The target is lysozyme from Enterobacteriaceae.

Target sequence: MPHISSRFSSACIAFIKQWQGLSLEKYRDRQGNWVIGYGHMLTPDETLTFITPDQAEAFLLDDLNSCDMLLQNCLPELNDRFQRETLIALMFSIGHQRFYH

Starting nanobody, numbered sequentially along the chain: QVQLQESGGGLVQPGGSLRLSCAASGDISGIDIDGWYRQAPGHQRELVAVKISPDSTVYTESVKGRFTISRDNARKMVYLQMNSLKPEDTAVYYCNALYFFYARGKLELYQYWGQGTQVTVSS

Folding the sequences together gives this model.
């Protein structure tokens, strides 16, 4: 399994962590979604109430990889690393402002 | 469903200018990311410009300094101002819109395309 942190710059990861903040206990956001860690949105079948810092890190990296996969599908022409990371951070941020069933 | 319609294409001399418009209509409350693509005969579609946020825009290298993407949220319009046009800019130009959301804890997207508008730059 490739190490997700090697795909993203440490500056990008640090920026997202700082922007999101850390919660080791789940909480409801303004839209009523359950959130934990560095802004990880819990799925309906995730029953977590508390996580460790290592689990928060793992959730963040999996979420960023999911954003990167979507970006590869919709904007494969965007090859500049800084531009890709900027858009990934935006995609991550935008998704937290919406709730669908 | 969101529908996108481009306008403003046409024939122009090298060094001239055109302004492309993209009208968004339908039942979506907003578009997160707006972009313009182009496709010349015998070439793959290429990204021209994408507006990532109010303060951040990405342009393909060949159009930097000549093209400007902008958005009017009140009218649901996206524009591409094209200055100092070159024969290499000849293509069908497409408007593109992306809408990101979380569904059941997973990040999803809707992607919308217009039908295209022809831009021809010739002497």
């Amino acid at each position: 399994m490739p190490h997700i942190s090697s795909r993203f710059s440490s500056a990008c990861i640090a920026f997202i962590k700082q922007w999101q903040g850390l919660s080791l206990e789940k909480y409801r956001d303004r839209q009523g979604n359950w959130v934990i860690g560095y802004g990880h949105m819990l799925t309906p079948d995730e029953t977590l109430t508390f996580i460790t810092p290592d689990q928060a890190e793992a959730f963040l990296l999996d979420d960023l990889n999911s954003c990167d996969m979507l970006l590869q599908n919709c904007l494969p022409e965007l090859n500049d690393r800084f531009q890709r990371e900027t858009l990934i951070a935006l995609m991550f941020s935008i998704g937290h402002q919406r709730f669908y069933h | 469903q969101v529908q996108l319609q481009e306008s403003g294409g046409g024939l122009v001399q090298p060094g001239g200018s055109l302004r492309l418009s993209c009208a968004a209509s339908g039942d979506i409350s907003g578009i997160d990311i707006d972009g313009w693509y182009r496709q010349a005969p015998g070439h793959q579609r290429e990204l021209v410009a994408v507006k990532i946020s109010p303060d951040s825009t990405v342009y393909t290298e060949s159009v930097k300094g000549r093209f400007t993407i902008s958005r009017d949220n009140a009218r649901k319009m996206v524009y591409l101002q094209m200055n100092s046009l070159k024969p290499e800019d000849t293509a069908v130009y497409y408007c593109n819109a992306l809408y990101f959301f979380y569904a059941r804890g997973k990040l999803e997207l809707y992607q919308y395309w217009g039908q295209g508008t022809q831009v021809t730059v010739s002497s």

Every structure and binding outcome here comes from computation, and none has been measured.

What does F101Y, in the binder's CDR3, do to the starting design?

Result: It is predicted to destabilize the complex. Phe101 rests against the target's Arg98 and Tyr100. Tyrosine adds only a hydroxyl, yet the variant cannot be placed reliably on the target, so the contacts leave the cause open. The starting design remains the incumbent, the best so far.

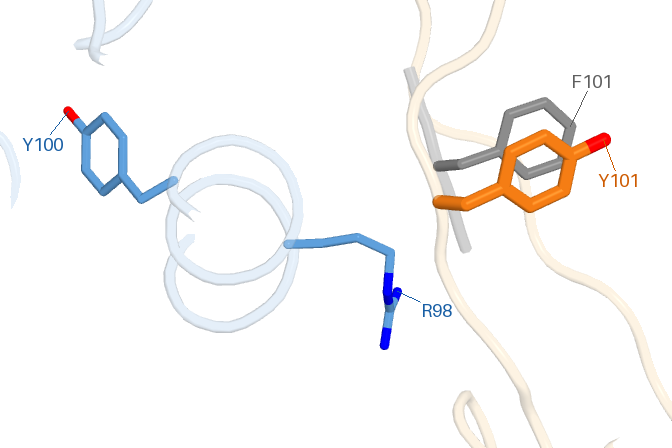
F101Y beside the target's Arg98 and Tyr100, with the old side chain gray, the new one orange and target residues blue. The close-ups each come from a single predicted structure, whose polar contacts are dashed; a bond that most other predictions lack is treated as absent in the text.

How does S53K, in CDR2, compare with the incumbent?

Result: Affinity is expected to fall. The binder's Ser53 just grazes the target's Leu90, and with lysine no dependable binding arrangement emerges. A long, positive side chain may be awkward beside that nonpolar residue, so serine stays.

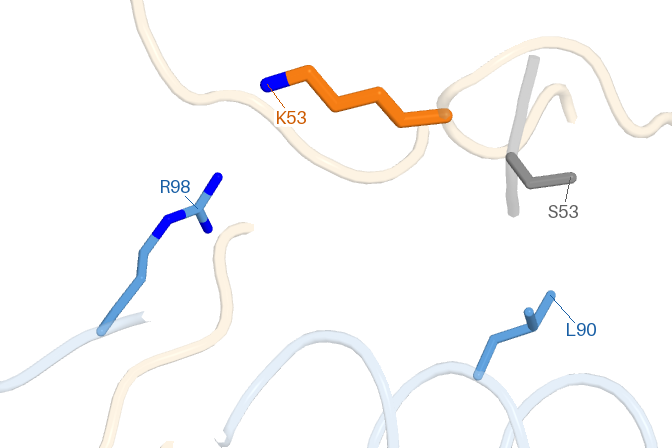
S53K with the target's Leu90 and Arg98.

What happens when I33R + Y102E + L107V changes CDR1 and CDR3 together?

Result: The combination is predicted to destabilize the complex severely, and is dropped. In the incumbent, Ile33 meets the target's Leu87, Leu107 covers its Leu70 and Met91, and Tyr102 lies along its Met41, Gly95 and His96, with a backbone hydrogen bond to target Tyr100. The variant's placement is uncertain. Bringing charges into largely nonpolar contacts could be costly, but no single substitution can be blamed.

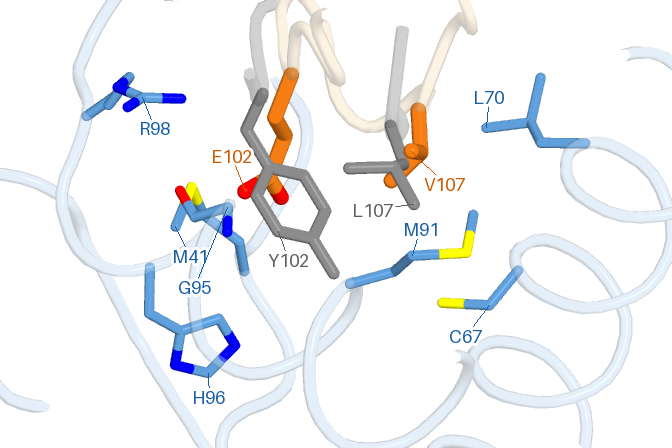
Y102E + L107V laid onto the incumbent's pose, near the target's Met41, Leu70, Met91 and His96.

What about F101L + Y102F + L109F, which puts hydrophobic residues at each of these CDR3 positions?

Result: A large drop in affinity is expected, with no trustworthy model of the complex. The substitutions remove the ring beside the target's Arg98 and Tyr100, take the hydroxyl off the residue beside its Met41, and enlarge the side chain facing its Leu70 and Cys74. Hydrophobic character alone does not appear to secure a fit.

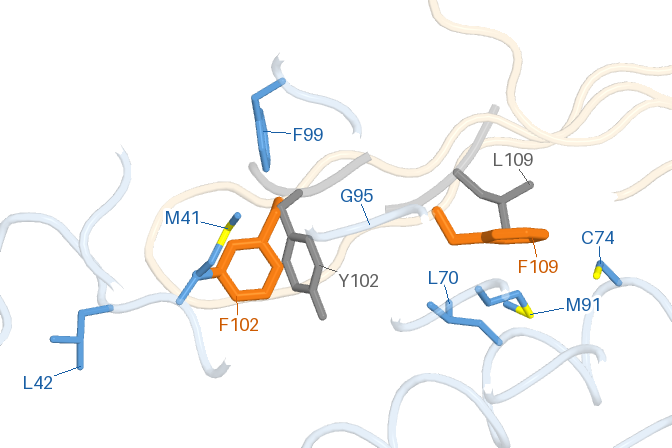
Y102F + L109F with the target's Met41, Leu70, Cys74 and Gly95.

Where does V50E + Y99W + L109G, spanning CDR2 and CDR3, leave the design?

Result: Predicted affinity is essentially unchanged, and the incumbent stays. The binder's Val50 has no consistent partner, while Glu50 brushes the target's Leu75. Trp99 keeps the tyrosine's contact with target Arg98 and also reaches target Tyr100. Gly109 gives up the leucine's hold on target Leu70 and Cys74, only skimming the former, while binder Gln111 gains a hydrogen bond to the Cys74 backbone. These gains and losses may cancel.

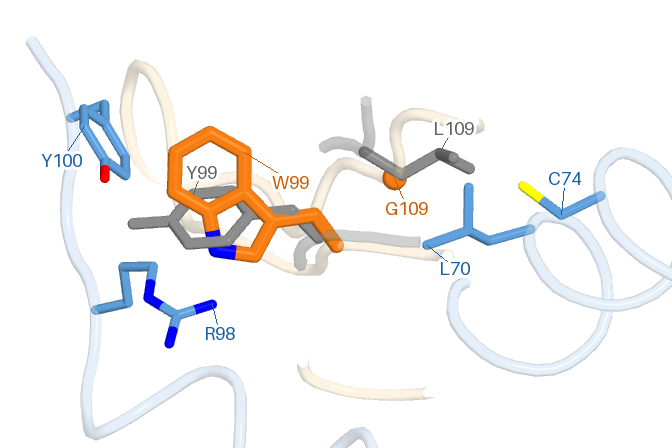
Y99W + L109G with the target's Leu70, Cys74, Arg98 and Tyr100.

What is the effect of the CDR3 substitution Y102M by itself?

Result: It is expected to reduce affinity sharply. Methionine replaces the flat, polar-tipped ring beside the target's Met41, Gly95 and His96, and the binder no longer settles into a credible position. This isolates position 102 as sensitive, and suggests that a flexible nonpolar chain is not enough there.

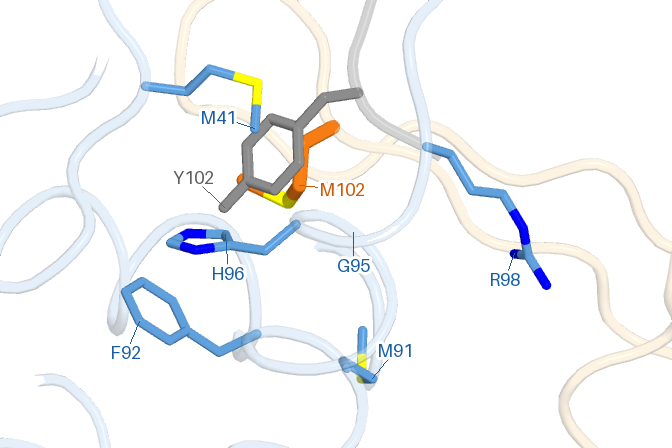
Y102M laid onto the incumbent's pose, with the target's Met41, Phe92, Gly95 and His96.

How does the complex respond to D32T + S53R + F100R, one substitution in each CDR?

Result: Strong destabilization is predicted, and the variant's binding mode is unresolved. In the incumbent, Asp32 touches the target's Ile94 and forms a salt bridge with its Arg98. The binder's Phe100 sits against target Met91 and hydrogen-bonds through the backbone to Arg98. Removing the acid while adding arginines here and beside target Leu90 plausibly upsets both charge pairing and nonpolar packing, though the effects cannot be separated.

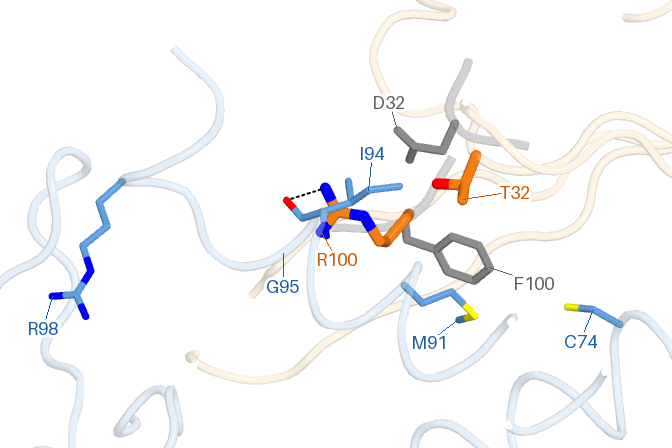
F100R + D32T with the target's Met91, Ile94 and Arg98.

What follows from V50S alone, in CDR2?

Result: This step is predicted to destabilize the complex greatly, leaving no reliable placement. The binder's Val50 makes no lasting contact with the target, so the contacts do not explain the loss. Valine may support the nanobody's own structure, although the earlier combination containing glutamate here was tolerated.

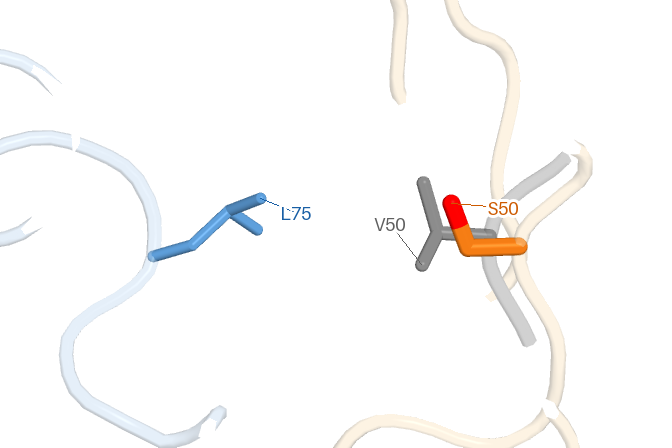
V50S near the target's Leu75.

How does D32T + I52R + R104T fare, again touching every CDR?

Result: Expected affinity falls steeply, and the modelled arrangement is too uncertain to read. Threonine cannot reproduce the salt bridge from binder Asp32 to target Arg98. Arginine puts a charge where Ile52 meets the target's Leu87, and the long Arg104 side chain that reaches target Pro44 is shortened. Any of these could contribute.

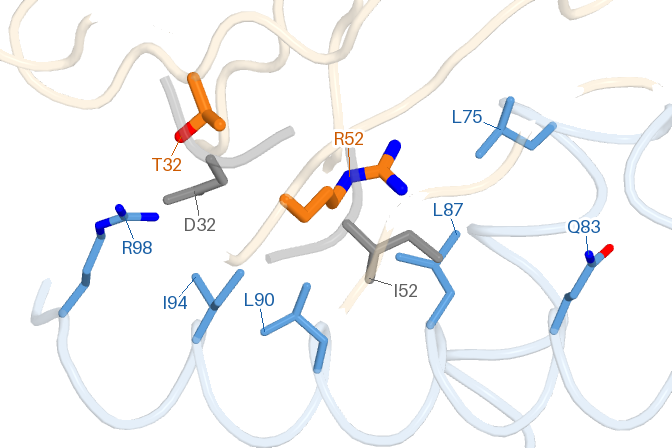
I52R + D32T laid onto the incumbent's pose, with the target's Leu87, Ile94 and Arg98.

What does trimming a CDR3 side chain with L109A do?

Result: It is predicted to stabilize the complex, and the variant becomes the incumbent. Leu109 touches the target's Leu70 and Cys74, whereas alanine keeps only Leu70. Elsewhere, binder Val50 gains contact with target Leu75, while binder Asp32 and Phe101 lose theirs with target Ile94 and Arg98, respectively. A smaller side chain may let the loop sit more comfortably against this helix.

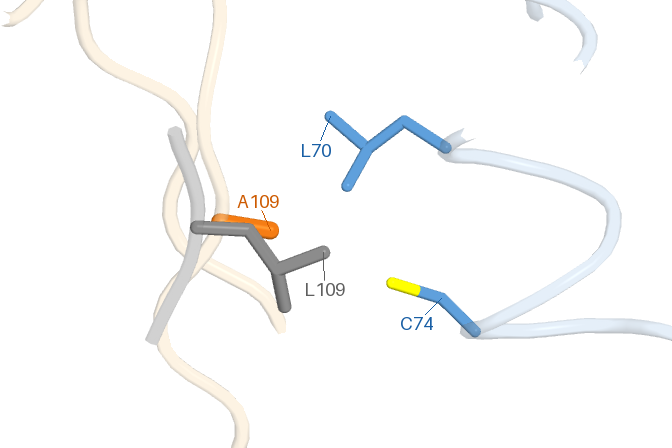
L109A with the target's Leu70 and Cys74.

With Ala109 in place, what comes of S56L + Y102R + E108G, in CDR2 and CDR3?

Result: The set is expected to enhance affinity, and all of it is carried forward. Where Ser56 only grazes the target's Gln83, leucine lies against both Gln83 and Thr86. Arg102 retains the tyrosine's contacts with target Met41 and Gly95, lets go of His96, and hydrogen-bonds to the backbone of target Phe92. Position 108 stays marginal to target Leu70.

Binder Phe100 also gains the target's Cys74 and Ile94, and binder Arg104 meets target Pro44, while the Val50 contact with Leu75 fades. Arginine offers reach and a hydrogen-bonding tip that methionine lacks, but credit belongs to the whole set.

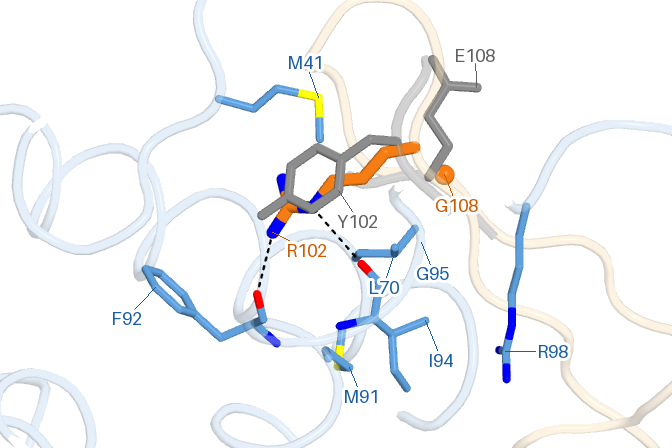
Y102R + E108G with the target's Met41, Leu70, Phe92 and Gly95.

How does the new incumbent respond to L98K in CDR3?

Result: Lysine is predicted to destabilize the complex and is not kept. It preserves the leucine's contact with the target's Cys74 and adds Leu75, but the binder shifts. Its Asp32 now meets target Phe99, its Pro54 and Arg71 meet target Tyr100, and its Arg102 loses target Gly95. A charge on this nonpolar patch may cost more than the new contacts repay.

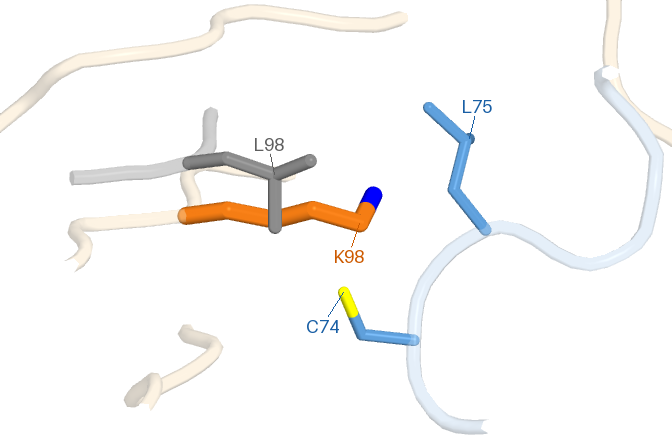
L98K with the target's Cys74 and Leu75.

What does swapping isomers with L56I do in CDR2?

Result: Predicted stability holds about level, so leucine stays. Isoleucine keeps the target's Thr86 and trades its Gln83 for Phe82, while binder Val50 regains target Leu75. This helix seems to accept either branched nonpolar shape.

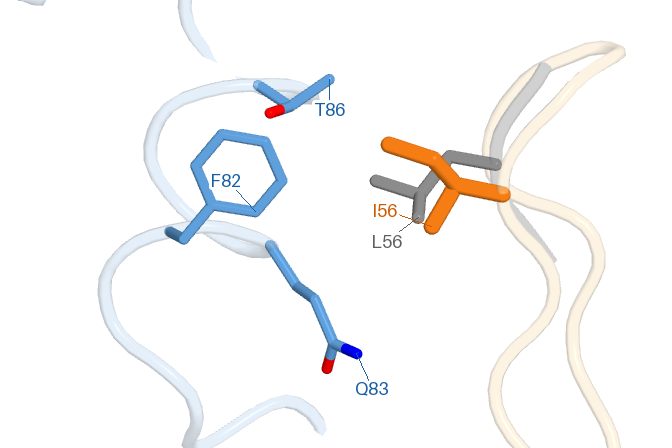
L56I with the target's Phe82, Gln83 and Thr86.

What is the outcome of D27K + I33D + I52L, across CDR1 and CDR2?

Result: These substitutions are expected to reduce affinity greatly. Position 27 has no steady partner before or after. Ile33 rests on the target's Leu87, but aspartate only skims Leu87 and Leu75. Leu52 keeps target Leu78 and Leu87 while losing Gln83.

The salt bridge from binder Asp32 to target Arg98 also disappears, as do the contacts of binder Val58 with Gln83 and binder Tyr99 with Arg98. An acid among leucines is a plausible culprit, though it is not tested alone.

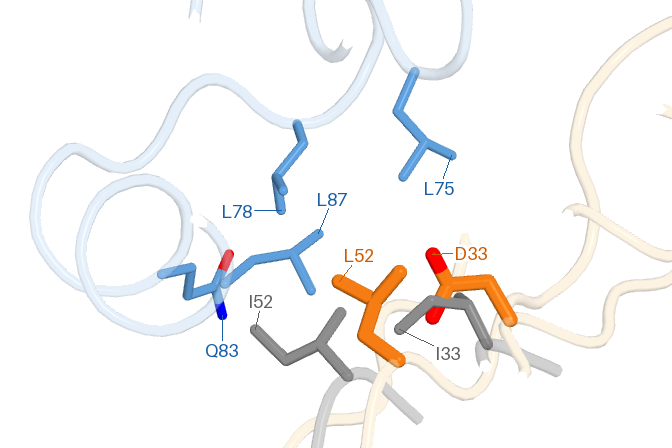
I52L + I33D with the target's Leu75, Leu78, Gln83 and Leu87.

What happens when L107F puts a ring into CDR3?

Result: Affinity is expected to rise, making this variant the incumbent. Leu107 touches the target's Cys67, Leu70 and Met91; phenylalanine keeps Cys67 and exchanges the others for Asp63 and Phe92. Binder Phe100 gains target Leu71, and binder Arg102 gains a hydrogen bond to the backbone of target Gly39. The broad ring probably fills the space between target helices better and helps seat the rest of the loop.

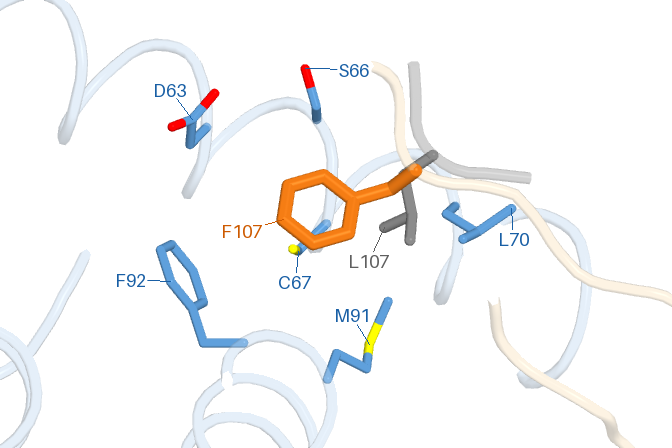
L107F with the target's Asp63, Cys67, Leu70, Met91 and Phe92.

And what of taking a CDR3 ring away with Y99S?

Result: Little change in affinity is predicted, and tyrosine is retained. The binder's Tyr99 leans on the target's Arg98, whereas serine finds no regular partner. That contact appears dispensable, consistent with the neutral combination that placed tryptophan here.

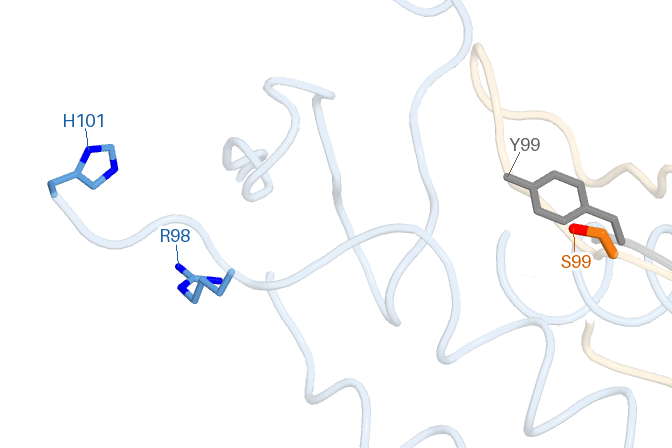
Y99S near the target's Arg98 and His101.

How does F107N, a polar substitution in CDR3, compare?

Result: It is predicted to destabilize the complex substantially, so phenylalanine stays. The ring's packing against the target's Asp63, Cys67 and Phe92 gives way to glancing contacts with Asp63, Ser66, Cys67 and Leu70. Binder Arg104 also loses target Pro44. Phenylalanine outranks leucine here and far outranks asparagine, suggesting that the site rewards nonpolar bulk.

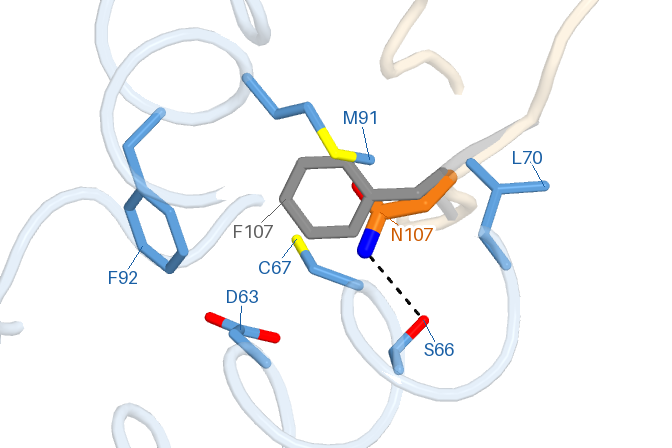
F107N with the target's Asp63, Ser66, Cys67, Leu70 and Phe92.

What does Q111L do, toward the end of CDR3?

Result: Expected affinity stays much the same, and the incumbent stands. Glutamine and leucine alike only brush the target's Cys74. Binder Phe100 loses Cys74 and binder Phe107 loses target Phe92, without an evident penalty. Position 111 seems too peripheral for added hydrophobicity to pay.

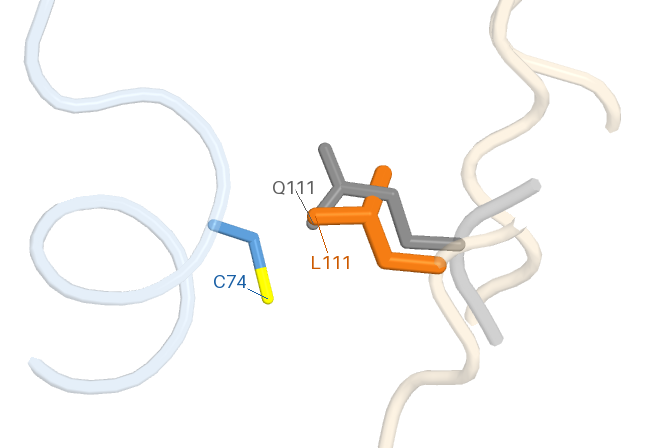
Q111L beside the target's Cys74.

How does F100K + F101W + A103V, all within CDR3, turn out?

Result: Severe destabilization is predicted, with no convincing placement of the binder. In the incumbent, Phe100 nestles among the target's Leu70, Leu71, Cys74, Leu87 and Met91 and makes a backbone hydrogen bond to its Arg98. Binder Phe101 and Ala103 have no persistent target contacts. Lysine in that hydrophobic cluster is the likeliest cause, but the neighboring substitutions could also distort the loop.

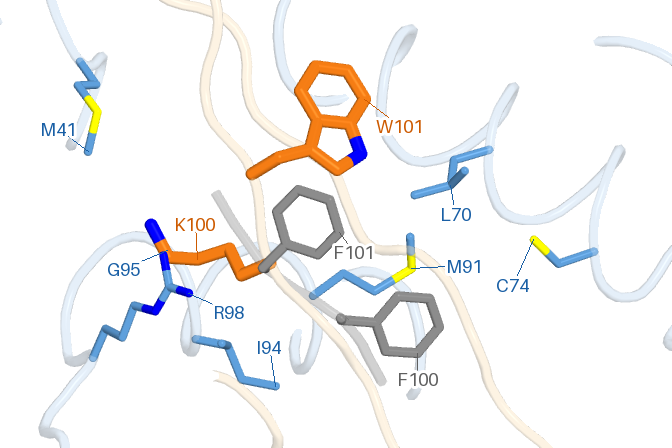
F100K + F101W with the target's Leu70, Cys74, Met91 and Arg98.

The best design overall carries S56L + Y102R + L107F + E108G + A109 from L109A. It is predicted to stabilize the complex greatly relative to the start, and its interface is modelled with confidence.

Final sequence: QVQLQESGGGLVQPGGSLRLSCAASGDISGIDIDGWYRQAPGHQRELVAVKISPDLTVYTESVKGRFTISRDNARKMVYLQMNSLKPEDTAVYYCNALYFFRARGKFGAYQYWGQGTQVTVSS

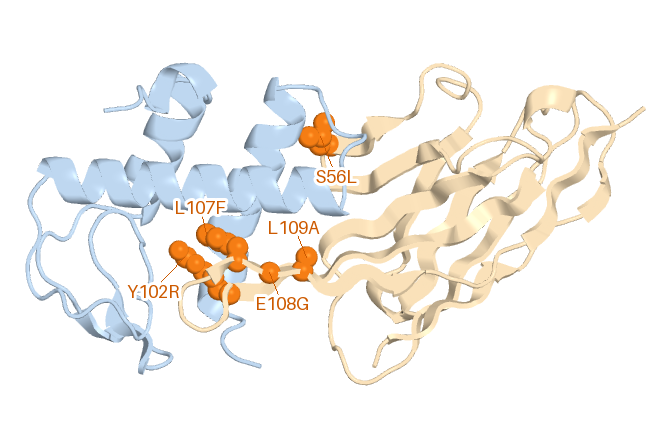
The final complex, with the target pale blue, the binder pale orange and side chains that differ from the start as orange spheres.

Against this lysozyme, the predictions favor nonpolar side chains fitted to its helices. In CDR3, binder Phe100 occupies the cluster around target Leu71, Leu87 and Met91, and an aromatic ring at 107 suits target Cys67 and Phe92. Beside them, leucine is preferred to lysine at 98, and alanine to leucine at 109. Binder Ile33, Ile52 and Val58 cover the patch formed by target Leu78, Gln83 and Leu87, and either leucine or isoleucine serves at 56.

Polar groups appear best placed where they have partners. In the final model, binder Asp32 forms a salt bridge with target Arg98. Binder Arg102 forms one with target Asp63 and hydrogen-bonds to the Gly39 backbone, although neither residue's contribution is isolated. Binder positions 99 and 111 look tolerant.

The predictions argue against bringing charges onto the nonpolar patches, and against asparagine at 107, methionine at 102 or lysine at 53. They also favor keeping Val50 over serine and Phe101 over tyrosine, even though neither holds a steady target contact in the final design.